The target was threonine-phosphate decarboxylase from Methanocella.

Target sequence: MFIRKELLQLSPCAHGGRLHEIAERRGLKDGDLLDFSVNLNPYLPFDGRDAIAKACAGVDVYPDNRYGRFCGSAAKFCGARPGQIIPGNGSSEIIRLFAEVALTKGDIVAIPGPTFGEYEQQCRLFGAGVRHVKMSDIVKGEFWHLDGCRATFFCNPNNPDGRLMPAGFVLKLADYCRERGIALAVDEAFIDLADPGQSVARHVEGYDNLLVLRSLTKCFAIPGFRLGFGVACREAADALNVIRLTWNVDSVAAETGAYYMDHASSYLGLSREFIRREREWMAGEIAAIKGLTMVPSSVNFFLVDVSGAGKTSSEFAARMLERGIVVRDCSSFRMLGDSYVRLAVRTREENERLVKALKAAAGSL

Starting minibinder: MRRKLRVDLSKFIPETREAFEKLLKKAKRNGVDLDDLLEVYDRIEAGEGDPIEELLKAYRVAAAKGITPQEFLMLWKLVEENA

Co-folded model of the target and the binder:
Amino acid sequence: MFIRKELLQLSPCAHGGRLHEIAERRGLKDGDLLDFSVNLNPYLPFDGRDAIAKACAGVDVYPDNRYGRFCGSAAKFCGARPGQIIPGNGSSEIIRLFAEVALTKGDIVAIPGPTFGEYEQQCRLFGAGVRHVKMSDIVKGEFWHLDGCRATFFCNPNNPDGRLMPAGFVLKLADYCRERGIALAVDEAFIDLADPGQSVARHVEGYDNLLVLRSLTKCFAIPGFRLGFGVACREAADALNVIRLTWNVDSVAAETGAYYMDHASSYLGLSREFIRREREWMAGEIAAIKGLTMVPSSVNFFLVDVSGAGKTSSEFAARMLERGIVVRDCSSFRMLGDSYVRLAVRTREENERLVKALKAAAGSL
Amino acid sequence: MRRKLRVDLSKFIPETREAFEKLLKKAKRNGVDLDDLLEVYDRIEAGEGDPIEELLKAYRVAAAKGITPQEFLMLWKLVEENA
Repeated sequence: MFIRKELLQLSPCAHGGRLHEIAERRGLKDGDLLDFSVNLNPYLPFDGRDAIAKACAGVDVYPDNRYGRFCGSAAKFCGARPGQIIPGNGSSEIIRLFAEVALTKGDIVAIPGPTFGEYEQQCRLFGAGVRHVKMSDIVKGEFWHLDGCRATFFCNPNNPDGRLMPAGFVLKLADYCRERGIALAVDEAFIDLADPGQSVARHVEGYDNLLVLRSLTKCFAIPGFRLGFGVACREAADALNVIRLTWNVDSVAAETGAYYMDHASSYLGLSREFIRREREWMAGEIAAIKGLTMVPSSVNFFLVDVSGAGKTSSEFAARMLERGIVVRDCSSFRMLGDSYVRLAVRTREENERLVKALKAAAGSL
Repeated sequence: MRRKLRVDLSKFIPETREAFEKLLKKAKRNGVDLDDLLEVYDRIEAGEGDPIEELLKAYRVAAAKGITPQEFLMLWKLVEENA
């Protein structure tokens, strides 16, 4: 067997976005379901397809492996320099790259949870042991829980709860980690839908232990392009751009992504304001539903505690599915238990349908 | 007389053009004047006021006439592309 024995024990990470699979199992068409399990920006201009069609003209030529245009656009977008950018076939590739360069067999990675599930999986690929620490302890500033680890992750804003910590807090964490030789990945996949002013991407030159992860799939609602980037100090970025796969991003995605980032300032601020308003409206509606408790969030998704309705998250998700609505059952998140579902913010019309279904699903049998 | 927005949809692919055509008909029926949005664009380009606050003011006017947040973003895109 050419696969390392310990890797044969791994199972797929649980994610949202299983709409097609769910529809097939139920004998339904995708159009029969409304998906609140995927955290995409609901407020974008309609026109990205023109940029995609234009980018298709270059599919018969290898992209420039330096990705000069993409890196230039990404640097302006996140407040960094072009030489600090590492293009990624999704931020998931950058997570894997971080684990690959930071960890060897026998190292320990600390993962504050509940959080995004891929961090653990990618680190185990490189033989690391995983220490699960409480996210609640880390956000209180109890960083000594990280002592003795080679690497750690901090998701900001956090998936699944949508908590946003200020840049000053994240920089204190980066200082603590640097003093102890701990590599830190800060995952900012949702920062553009919360408060990009709290990004630490502009600070990477001061921290040779810091890798910032950015995603284009959520803020631009292009999950099919598998597009993101890393941000690191120049020396680390130079090394990562040697280590990453040659031509790791296809030319259509790279060109389209650069277009979206070049034009983001015209509308992302409005997207965030519309999301904030809609989230506040949804909070008001959910507060009126007996047995449901919404967790405060800074982004385009939030947790709801359904235990007050006498149901587990899996039971509640099943009741929502009976009503044509897919929610994220959060029982798959370590340290979170079986009381939470995660819901995206969508358009008012869609959110009204959600609230109606929530009232029915929370009610008695 | 203030500037008038000249909308050229020929640069868009057919699907995008059809979507904008439907939106422009709705805006006209509902009394939403794209020349008002062009005026907002000109103020923002001149550095007058905070861009997001100016756009939110314009949105509130359009929303009172039945324009959704998504539709407003599409109208704004047309103004930017044709200004």

Nothing was assayed; all structures and effects on binding were model predictions.

## Mutant 1: R60→D

The first change was R60→D in helix 3. Predicted affinity fell relative to the reference, initially the starting design. Aspartate replaced a like-charge pairing with target R277 by a salt bridge, but binder T16 lost its hydrogen bond to target D50 and binder F72 left target L270. Those losses may have outweighed the bridge.

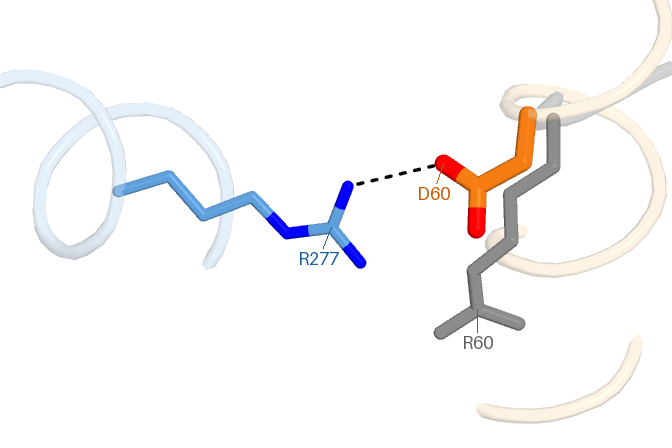
R60→D beside target R277, with the old side chain gray, the new one orange and the target blue. Throughout, dashed lines are the polar contacts of just the one model drawn; the text goes by what most predictions agree on, which may be fewer bonds.

## Mutant 2: L55→K, F72→Y, L73→V, E80→P

With L55→K, F72→Y, L73→V and E80→P in place, the binder was predicted to fall far short of the reference. It could not be placed reliably on the target. The first three positions had all touched target L270, so lysine may have disrupted a nonpolar cluster, while proline may have distorted helix 4.

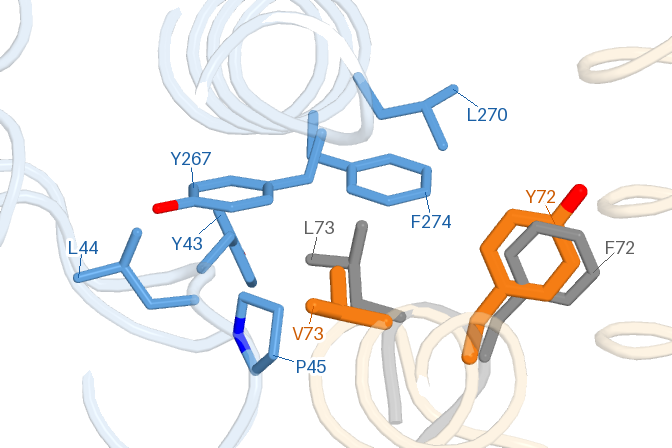
L73→V and F72→Y laid onto the earlier pose, near target Y43, L270 and F274.

## Mutant 3: T16→N, L73→M, M74→Q, K77→F

Against the reference, T16→N, L73→M, M74→Q and K77→F together won on predicted binding and were carried forward. In helix 1, N16 hydrogen-bonded to target D47 and R49 as well as D50. In helix 4, M73 added target P45 and Y267 while leaving L44, and Q74 shifted from target F46 to P45. F77 gave up lysine's salt bridge with target D47 and lay against P45, F46 and Y267. That ring-rich patch plausibly suited nonpolar side chains, though no change was isolated.

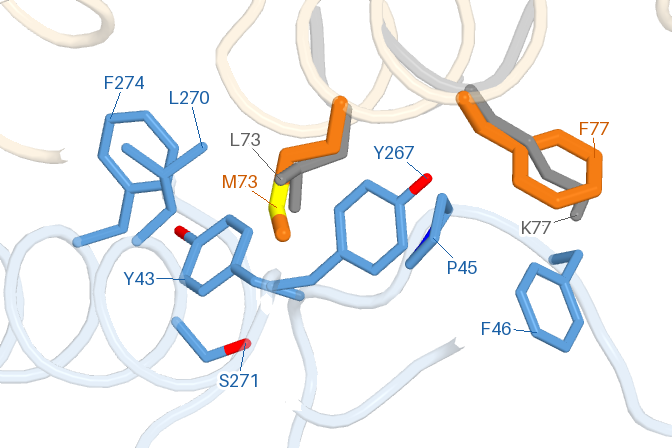
L73→M and K77→F with target P45, F46, Y267 and L270.

## Mutant 4: N16→Q, L55→V, L56→R, E80→K

Next came N16→Q, L55→V, L56→R and E80→K. Expected affinity dropped sharply relative to the reference, and no dependable bound structure emerged. Both binder leucines had rested on target L270, so shortening one and charging the other may have weakened helix 3's packing.

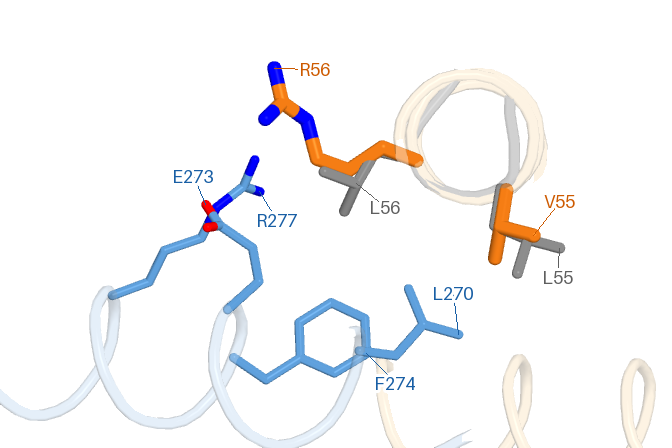
L56→R and L55→V superimposed on the earlier pose, near target L270 and E273.

## Mutant 5: Q70→F

With Q70→F in helix 4, the modelled binder underperformed the reference. Glutamine had hydrogen-bonded to the backbone of target L44. Phenylalanine could not, and only grazed target P42, Y43 and L44, apparently too little packing to compensate.

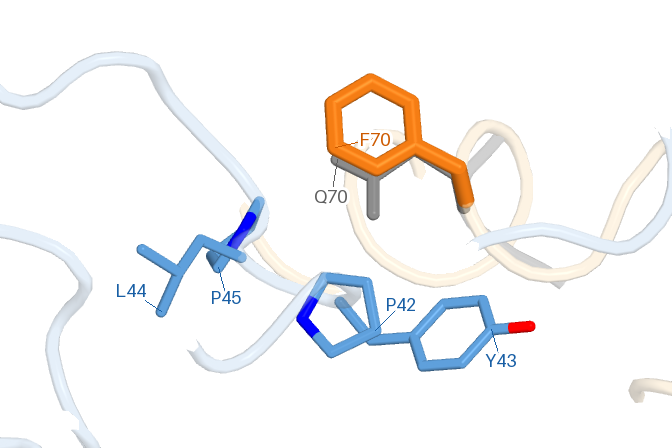
Q70→F beside target P42, Y43 and L44.

## Mutant 6: F12→Y, I52→V, M73→Q

Against the reference, F12→Y, I52→V and M73→Q lost heavily on computed binding. Binder Y12 and V52 kept their predecessors' partners. Q73 hydrogen-bonded to target S271 and the Y267 backbone but left Y43, and binder Q70 lost its bond to target L44. Burying a polar amide among nonpolar residues probably cost more than the new bonds returned.

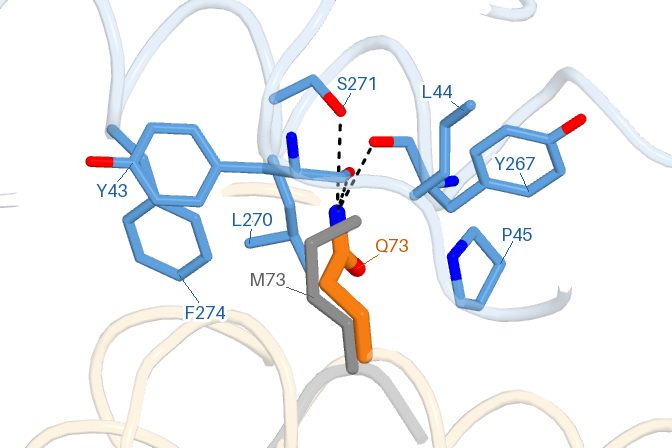
M73→Q among target Y43, Y267, S271 and F274.

## Mutant 7: Q70→I, Q74→Y, E81→L

This mutant combined Q70→I, Q74→Y and E81→L in helix 4. Its predicted affinity was below the reference's. I70 met target Y43 and Y74 added target F46, while binder L81 found no lasting partner. As with Q70→F, the hydrogen bond to target L44 disappeared, suggesting that it mattered more than extra packing.

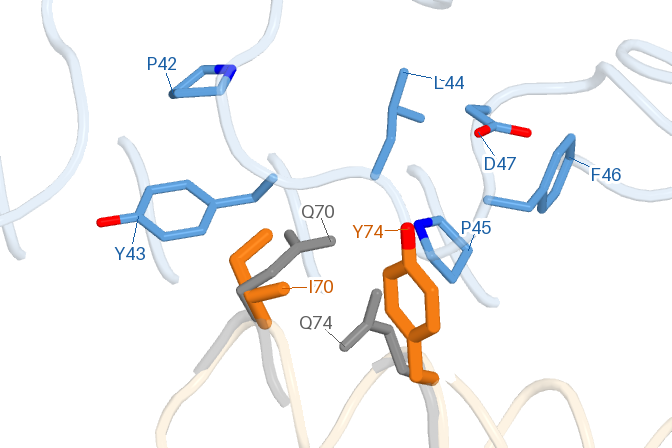
Q70→I and Q74→Y along target Y43, L44, P45 and F46.

## Mutant 8: I13→G, E15→A, R60→D

With I13→G, E15→A and R60→D in place, the binder was predicted to outbind the reference, and replaced it. In the binder's loop, G13 shed isoleucine's packing but kept its backbone hydrogen bond to target D50. A15 settled against target D47 and R49, and the backbones of binder A15 and N16 also bonded to target D50. Smaller, uncharged residues may have let the loop fit this aspartate better. D60 again bridged to target R277, but having lost alone, it seemed the less likely cause.

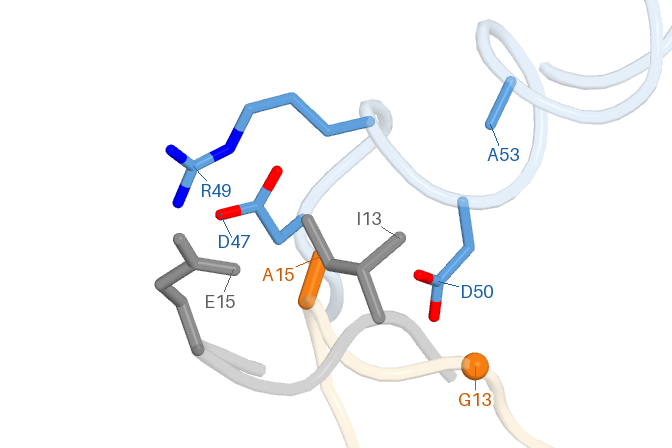
I13→G and E15→A near target D47, R49 and D50.

## Mutant 9: A15→E, N16→T, D60→R, F77→K

Against the reference, A15→E, N16→T, D60→R and F77→K lost by a wide margin on predicted binding. These returns to starting residues left the bound arrangement uncertain. They removed partners of target D47, D50, R277 and Y267 at once, so the cause could not be narrowed down.

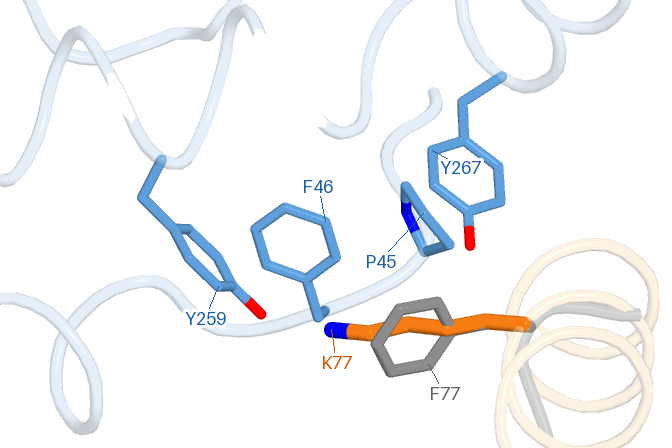
F77→K overlaid on the earlier pose, with target P45, F46, Y259 and Y267.

## Mutant 10: L56→Y, F72→L, E80→Q

Here the changes were L56→Y, F72→L and E80→Q. Computed affinity was far below the reference's. Y56 moved from target E273 to R277, L72 leaned on target F274, and Q80 bonded to the backbone of target S266. These modest shifts did not explain so large a loss.

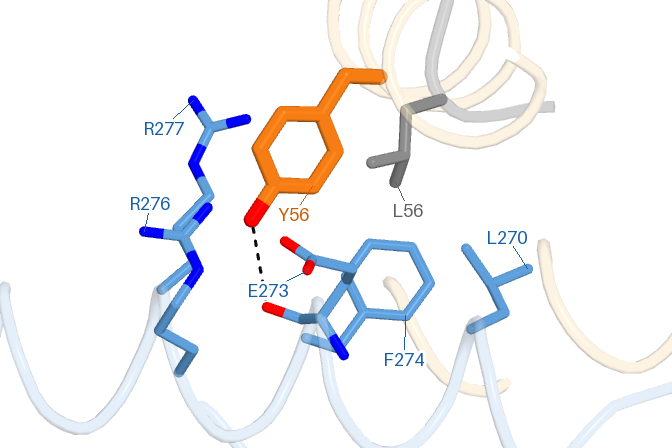
L56→Y near target E273 and R277.

## Mutant 11: G13→I, N16→S, M73→L, F77→K

Carrying G13→I, N16→S, M73→L and F77→K, the binder was expected to trail the reference badly. I13 regained packing on target R49 and D50, but binder A15 lost its contacts and S16 did not reach target D47. L73 lost target P45 and Y267, and K77 lost target F46. Both the loop and helix 4 seemed to fit less well.

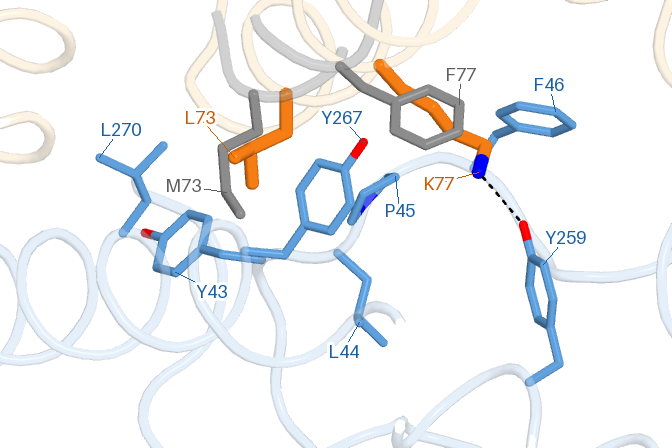
M73→L and F77→K with target P45, F46 and Y267.

## Mutant 12: L56→D

Against the reference, L56→D lost on modelled binding. The helix 3 aspartate formed a salt bridge with target R277 but sat close to target E273, where leucine had packed. Repulsion and the loss of nonpolar surface likely outweighed the bridge.

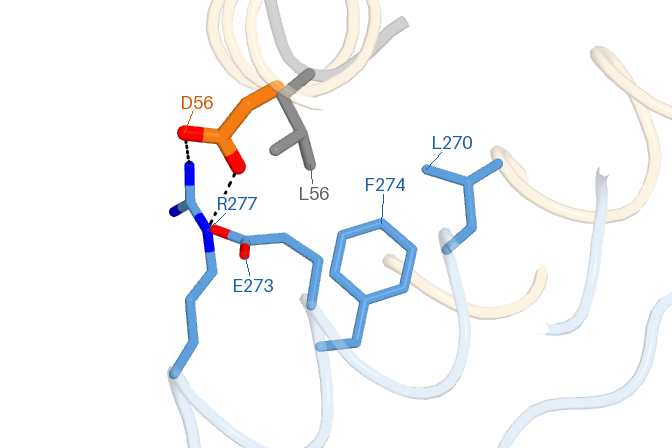
L56→D with target E273 and R277.

## Mutant 13: E80→K

The next change was E80→K, near the end of helix 4. Predicted affinity rose, and this mutant became the reference. Lysine kept the hydrogen bond to target S266 and added packing against Y267, plausibly through its long hydrocarbon stem. Binder W76 also reached target Y267 and binder M73 reached target L44, though binder Q74 left target P45. In mutant 4, the accompanying changes may have masked this benefit.

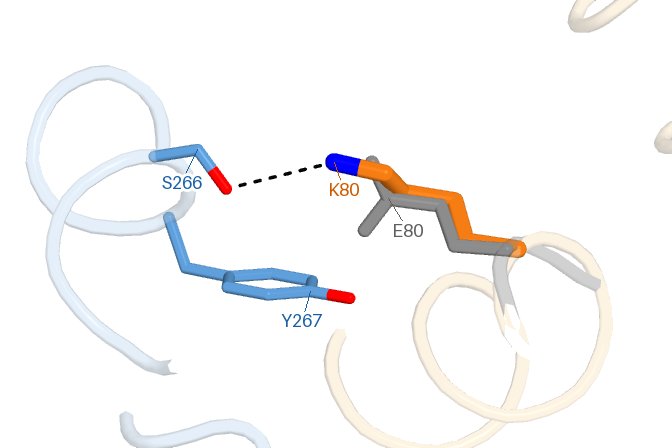
E80→K beside target S266 and Y267.

## Mutant 14: N16→I, F20→L, P69→K, M73→V

With N16→I, F20→L, P69→K and M73→V in place, the binder was predicted to bind far more weakly than the reference. I16 lost asparagine's hydrogen bonds to target D47 and D50, and binder A15 came away too. The shorter V73 missed target Y267 and S271, while L20 kept target F46. K69 paired with target E278 but approached the like-charged R348. The losses at binder positions 16 and 73 were plausible causes.

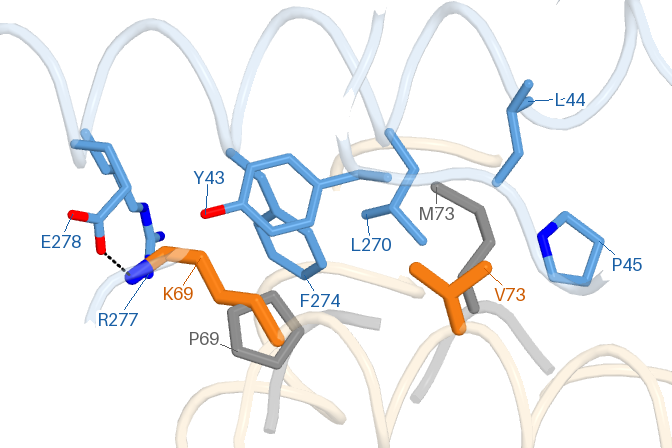
M73→V and P69→K near target Y43, F274 and E278.

## What the predictions favored

Mutant 13 was best overall, with predicted binding far better than the start's. It carried I13→G, E15→A, T16→N, R60→D, L73→M, M74→Q, K77→F and E80→K.

Final sequence: MRRKLRVDLSKFGPANREAFEKLLKKAKRNGVDLDDLLEVYDRIEAGEGDPIEELLKAYDVAAAKGITPQEFMQLWFLVKENA

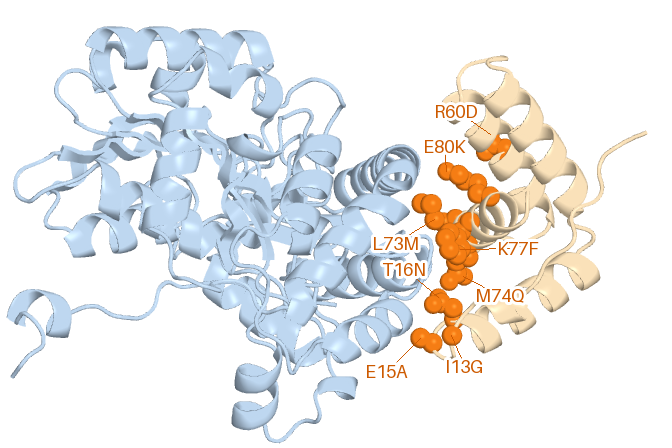
The final complex, with the target pale blue, the binder pale orange and side chains differing from the start as orange spheres.

The predictions favored a nonpolar center: a long, flexible methionine at binder position 73 spanning the target's Y43–P45 loop and Y267–F274 helix, phenylalanine at 77 against target F46, and leucines at 55 and 56 over target L270. Around it, they favored small residues at binder positions 13 and 15 with asparagine at 16 to hydrogen-bond target D50, glutamine at 70 for the target's L44 backbone, and lysine at 80 for target S266 and Y267. Single changes supported binder L56, Q70 and K80; the other preferences came from combinations.

Designs fared worse with shorter or polar residues at binder position 73, nonpolar ones at 70, or an acid at 56 beside target E273. A new salt bridge to target R277 was not enough by itself to improve predicted binding.